# Interface mutations in a minibinder against a Streptomyces PRC-barrel domain-containing protein

Target sequence: MLFSETAGRQVVSATEARTVGIVDGFVVDPATASVVALRLKKTDGSGDTLVWEHIHAIGPDAVIVRSGATLGTPSGELAPLADKHRSLPGKRVLDERGEALGTVSDVDFDADTGALLTIRTTTGDHPGKRVLGLGPYALILREP

Starting minibinder, 78 residues: SEEADQPVSREEAKEIIAGMSEEDRELFEFFALALGHLGISYQNALAIFVTLKEQGDNENAQRVLERYREEAERLRAQ

Predicted starting complex, target first:
Amino acid sequence: MLFSETAGRQVVSATEARTVGIVDGFVVDPATASVVALRLKKTDGSGDTLVWEHIHAIGPDAVIVRSGATLGTPSGELAPLADKHRSLPGKRVLDERGEALGTVSDVDFDADTGALLTIRTTTGDHPGKRVLGLGPYALILREP
Amino acid sequence: SEEADQPVSREEAKEIIAGMSEEDRELFEFFALALGHLGISYQNALAIFVTLKEQGDNENAQRVLERYREEAERLRAQ
């Protein structure tokens, strides 16, 4: 499932028959090479962050939250990962040798696990398992 | 332009380096000098260094940082 296809998708509570918000961004943990939370917009609460454990399913038409799930504000280990400057779309890509690999154009991820499957860049595609680090300035890929 | 392709602007680089510990700044200065001899830009070296330092105990990140340290020491021994 692509980031570009998932962004803008409604986030709903099917058990409460209501819209929670709209997918606006993705929080990635480079240590696990996975999506660990979604950032939402058009929420009606005090939070904008939906942690992975509160997601029931990511379907083609909507993201379904678990019963009783609430949005939060990024805290603890999630807070640095949720920084808007660590967003993958448009991020400059370097390999571990310092070679520039373009910028992130899209990301393919496993909707069931959150695992990053493919990092699409302007110069080519790379397996998500190559993710070595992610910071405000670059995504670093290990050598193949 | 070359500046448009850099992951870190010159102004950002100054701010990042100013915020480093003295130990990390000294280590980075050796890495940047040594990697410059290998054709790696200062800004790319900085982006890699800070990004991998942020990974903490990650074995893959630490192995890459150690490889850069070893390369810098090898170049100084020339």

The site on the PRC-barrel protein centered on a nonpolar strand face formed by Leu94, Leu132, Gly133, Leu134 and Ile140, bordered by Arg86, Arg92, Glu96 and Tyr137. Binder helix 3 lay across this face, helix 4 met target Glu96, and the binder's N-terminal loop ran past target Arg92.

All structures and outcomes were computed rather than measured. Each variant was made from, and compared with, the best design so far, termed the incumbent. Mutations were carried forward only where stated.

## The strand face and the Glu96 loop

With I48K and N58H, the modelled interface deteriorated sharply. Binder Ile48, in helix 3, had rested against target Leu94, while binder loop residue Asn58 only grazed target Ala31. The variant could not be placed reliably. Burying a charged lysine on nonpolar strands was a plausible cause, though it was not tested alone.

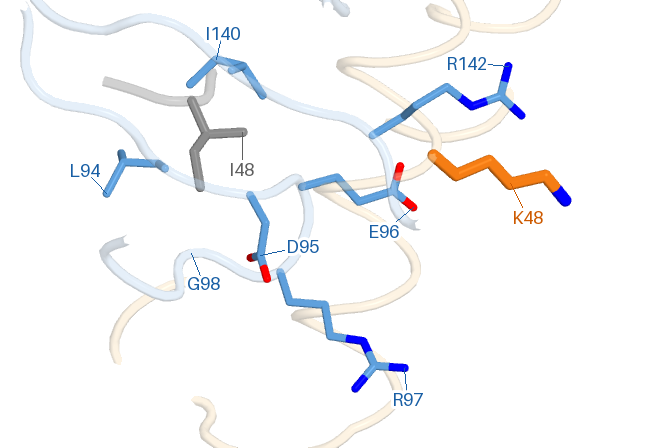
I48K overlaid on the incumbent's pose, with the old side chain gray, the new one orange and target residues, including Leu94, Glu96 and Ile140, blue. The close-ups each come from a single predicted structure, whose polar contacts are dashed; the discussion ignores those that don't recur across predictions.

I48W with N58Y left the ranking essentially unchanged. Binder Trp48 traded target Leu94 for Glu96 and Gly98, hydrogen-bonding to the Glu96 backbone, while binder Tyr58 made no stable contact. Binder Ile40 reached target Glu99, but binder Ala4 lost its backbone hydrogen bond to target Arg92. Position 48 thus appeared to tolerate uncharged bulk.

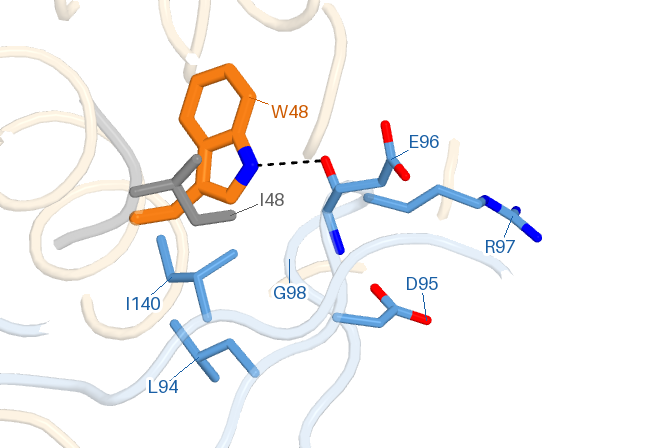
I48W beside target Leu94, Glu96 and Gly98.

The pair N58S and V64A was strongly disfavored by the calculation. No dependable complex emerged. Binder Val64, in helix 4, had leaned on target Glu96, and the shorter alanine may have removed that support. A contribution from the peripheral serine could not be excluded.

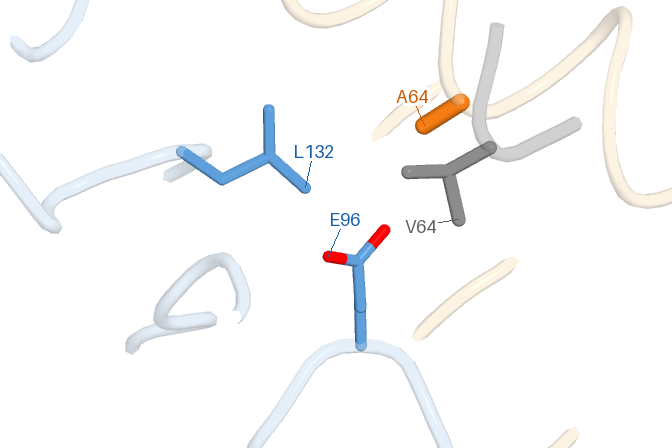
V64A with target Glu96 and Leu132.

N44I and N60Y were predicted to strengthen binding greatly, and both entered the incumbent. In binder helix 3, Ile44 gave up asparagine's hydrogen bond to the target Gly98 backbone but packed against both Leu94 and Gly98. In helix 4, Asn60 had scarcely reached target Leu132 and Arg142, whereas Tyr60 lay against both and against target Glu96, to which it also hydrogen-bonded. Binder Leu35 gained contact with target Arg97, and binder Leu52 lost target Ile140. Fuller packing probably explained the gain, although each mutation's share was unresolved.

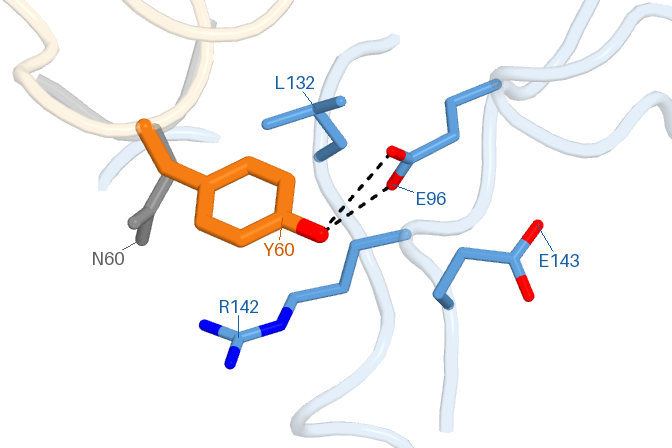
N60Y among target Glu96, Leu132 and Arg142.

## The helical face and its polar rim

The variant carrying I48R and E54K ranked far worse. It had no credible binding geometry. In helix 3 of the incumbent, Ile48 covered target Leu94 and Ile140, and Glu54 formed a salt bridge with target Arg86. The mutations presumably put one positive charge on a hydrophobic patch and another beside an arginine.

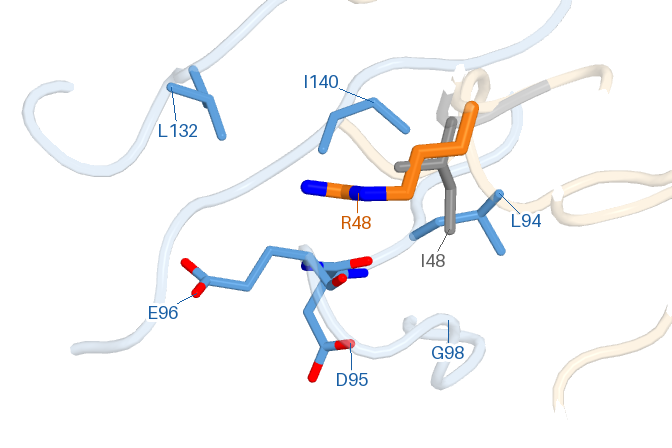
I48R overlaid on the incumbent's pose near target Leu94, Leu132 and Ile140.

Combining L35M with V50E was predicted to weaken binding severely. Binder Leu35, in helix 2, had touched target Arg97, and Val50, in helix 3, had sat against target Tyr137. The new contacts could not be established, but a carboxylate pressed onto an aromatic ring seemed a likelier liability than the conservative methionine.

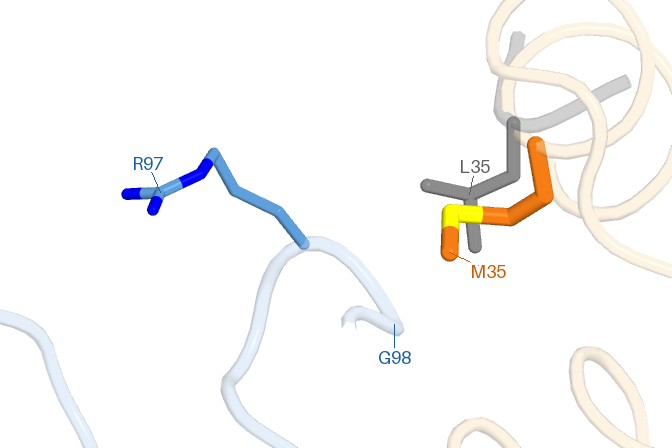
L35M next to target Arg97 and Gly98.

The calculation heavily disfavored L52P with R67L. No trustworthy placement was found. Binder Leu52 had contacted target Leu132, and binder Arg67, in helix 4, had paired with target Glu96. Proline lacks the amide hydrogen a helix needs and may have distorted helix 3, while leucine could not supply the salt bridge.

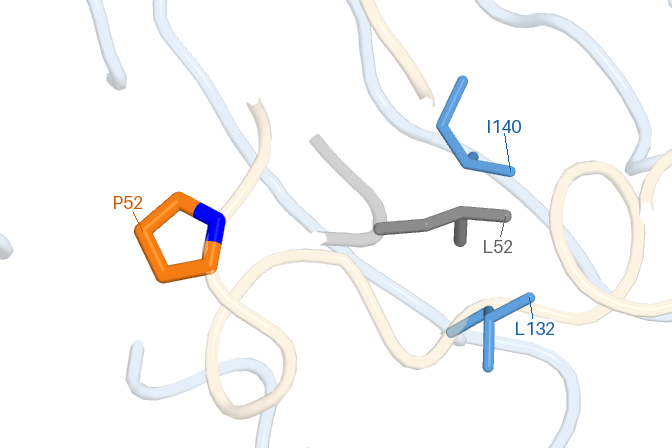
L52P superimposed on the incumbent's pose, with target Leu132 and Ile140.

E54R together with Y60F ranked far below the incumbent. The binder's position became uncertain. Arginine reversed the charge facing target Arg86, and phenylalanine lacked the hydroxyl that suited binder Tyr60 to hydrogen bonding with target Glu96. Either change could have been responsible.

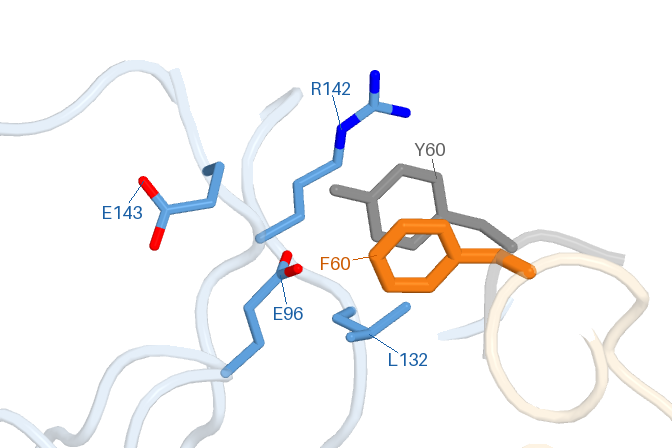
Y60F laid onto the incumbent's pose among target Glu96, Leu132 and Arg142.

After P7E and E54Q, the modelled interface deteriorated greatly. This complex was also poorly defined. Binder Pro7, in the N-terminal loop, had lain against target Arg92 and may have stiffened that segment. Glutamine kept the size of binder Glu54 without its charge, so losing the salt bridge to target Arg86 may have been costly even without repulsion.

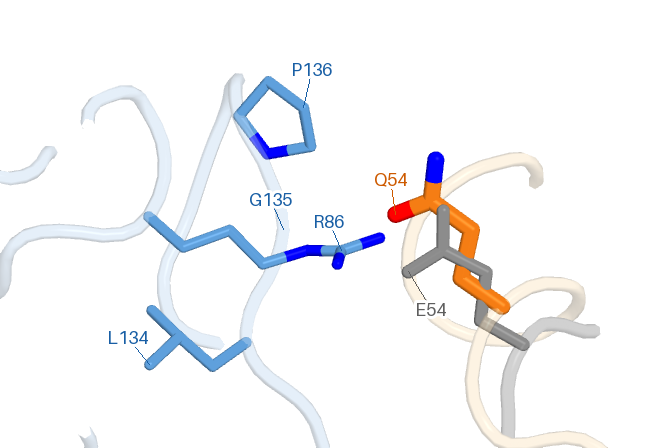
E54Q near target Arg86, Leu134 and Pro136.

For A47S with E54R, a large loss of binding was predicted. No reliable arrangement was obtained. Binder Ala47, in helix 3, had only brushed target Tyr137, so the charge reversal opposite target Arg86 was the more likely cause, though serine also added polarity near the ring.

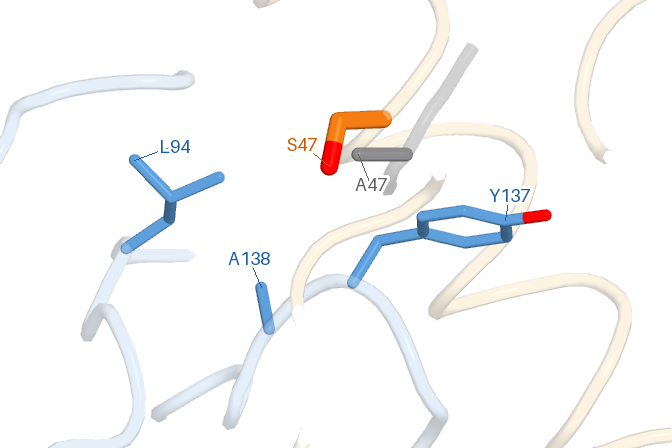
A47S overlaid on the incumbent's pose beside target Leu94, Tyr137 and Ala138.

## The Arg92 and Tyr137 edge

V8M and Y68E were strongly disfavored. In the binder's N-terminal loop, Met8 kept valine's contact with target Tyr137. In helix 4, Glu68 lost tyrosine's hydrogen bond to the target Glu96 backbone and found no stable partner. Binder Tyr60 and Val64 also parted from target Arg142 and Glu96, respectively. New contacts, from binder Glu12 to target Tyr137 and binder Gln55 to target Pro30, apparently did not offset this loosening of helix 4.

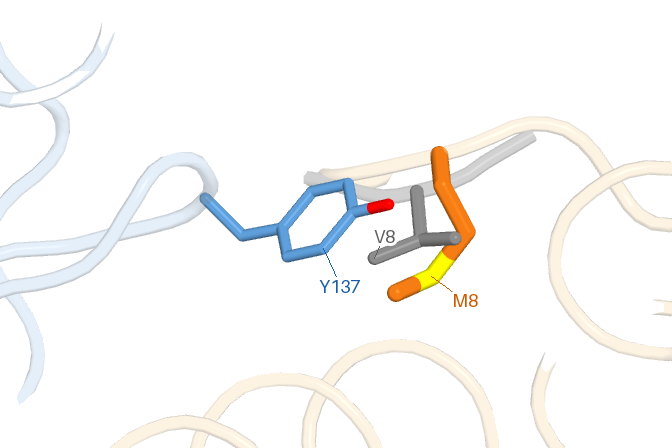
V8M beside target Tyr137.

The Q6W and P7L variant ranked much worse. Both new side chains packed against target Arg92, and binder Leu7 also reached target Tyr137. However, the backbone hydrogen bonds from binder positions 5 and 6 to Arg92 disappeared. This suggested that the loop's conformation mattered more than added hydrophobic surface.

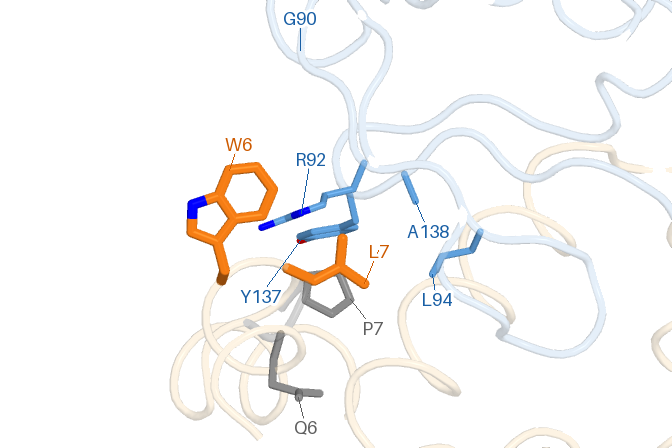
Q6W and P7L with target Arg92, Leu94 and Tyr137.

Q6F, combined with the reversion I44N, was predicted to weaken binding. Binder Phe6 barely reached target Arg92, and the backbone hydrogen bond made by Gln6 was lost. Binder Asn44 retained target Leu94 but neither packed against Gly98 nor recovered its original hydrogen bond there. Both losses plausibly contributed.

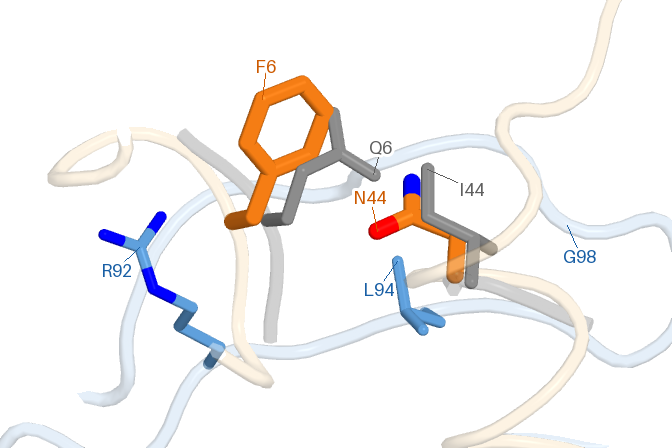
Q6F and I44N with target Arg92, Leu94 and Gly98.

## Around target Glu96 and Arg97

With E3D and L38R, the modelled interface improved, and this variant became the incumbent. Neither binder position, in the N-terminal loop and helix 2 respectively, had a stable target contact before or after. Binder Tyr68 lost its hydrogen bond to the target Glu96 backbone, which therefore appeared dispensable. The contacts did not explain the gain.

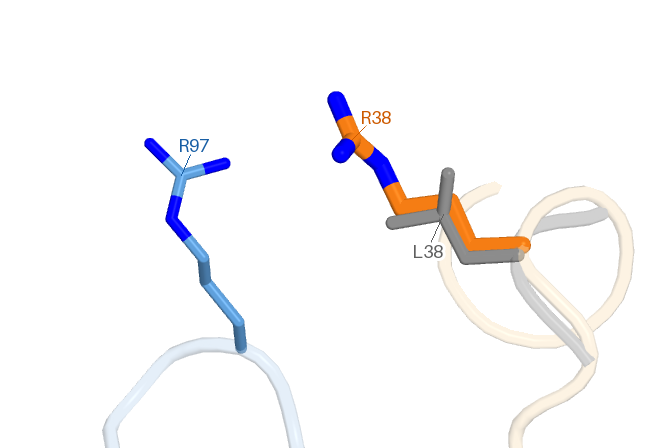
L38R shown with target Arg97.

E54R paired with Y60L was heavily disfavored by the calculation. The binder could not be positioned with confidence. Besides placing a like charge opposite target Arg86, the variant removed the tyrosine that had spanned target Glu96, Leu132 and Arg142. Leucine offered less reach and no side-chain hydrogen bond.

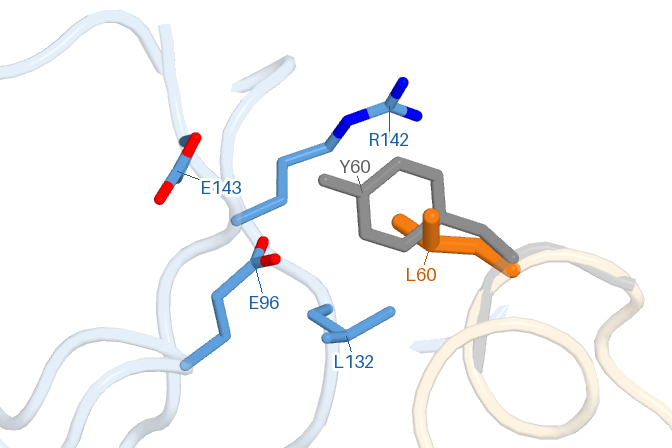
Y60L superimposed on the incumbent's pose near target Glu96, Leu132 and Arg142.

Y60E and V64I caused a large deterioration of the modelled interface. Binder Glu60 still touched target Leu132 and Arg142 and formed a salt bridge with the latter, but it sat close to the negative charge of target Glu96, tyrosine's former hydrogen-bond partner. Binder Ile64 preserved valine's contact with Glu96. Repulsion and loss of the ring probably outweighed the new ion pair.

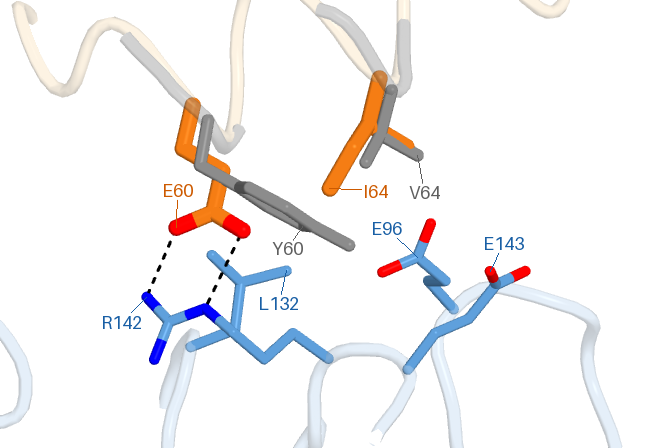
Y60E and V64I among target Glu96, Leu132 and Arg142.

I48L with A72G ranked better, and both were retained. Binder Leu48 kept target Ile140 and exchanged Leu94 for Glu96, while position 72, in helix 4, had no stable target contact as either residue. Leucine's different branching may have fitted the strand edge better, although the glycine's effect was not separated from it.

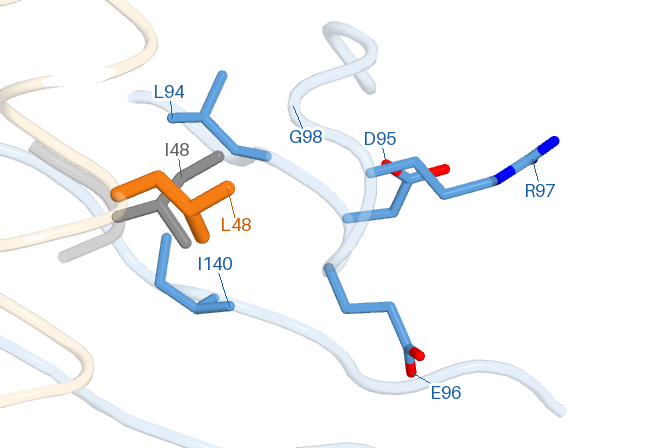
I48L beside target Leu94, Glu96 and Ile140.

## The whole interface

The best design overall carried E3D, L38R, N44I, I48L, N60Y and A72G. It ranked far better than the start, and its interface was predicted with confidence.

Final sequence: SEDADQPVSREEAKEIIAGMSEEDRELFEFFALALGHRGISYQIALALFVTLKEQGDNEYAQRVLERYREEGERLRAQ

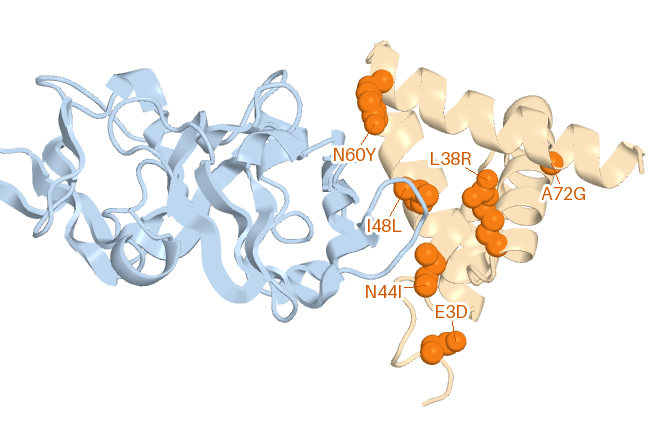
The final complex, with the target pale blue, the binder pale orange and side chains that differ from the start as orange spheres.

Because mutations came in pairs, preferences at single positions remained inferences. The predictions favored an uncharged, largely nonpolar helix 3 face, with binder Ile44, Leu48, Thr51 and Leu52 over the target strands and Val50 against target Tyr137. At the rim, they favored an acidic side chain at binder position 54 opposite target Arg86, and a tyrosine at position 60 spanning target Glu96, Leu132 and Arg142, supported by binder Val64 and Arg67. They also favored keeping binder Gln6 and Pro7, in a loop whose backbone hydrogen-bonded to target Arg92.

The calculation disfavored variants with a charge at binder position 48 or 50, glutamate at 60 or 68, proline within helix 3, bulky residues at position 6, or any tested replacement of Glu54 or Tyr60.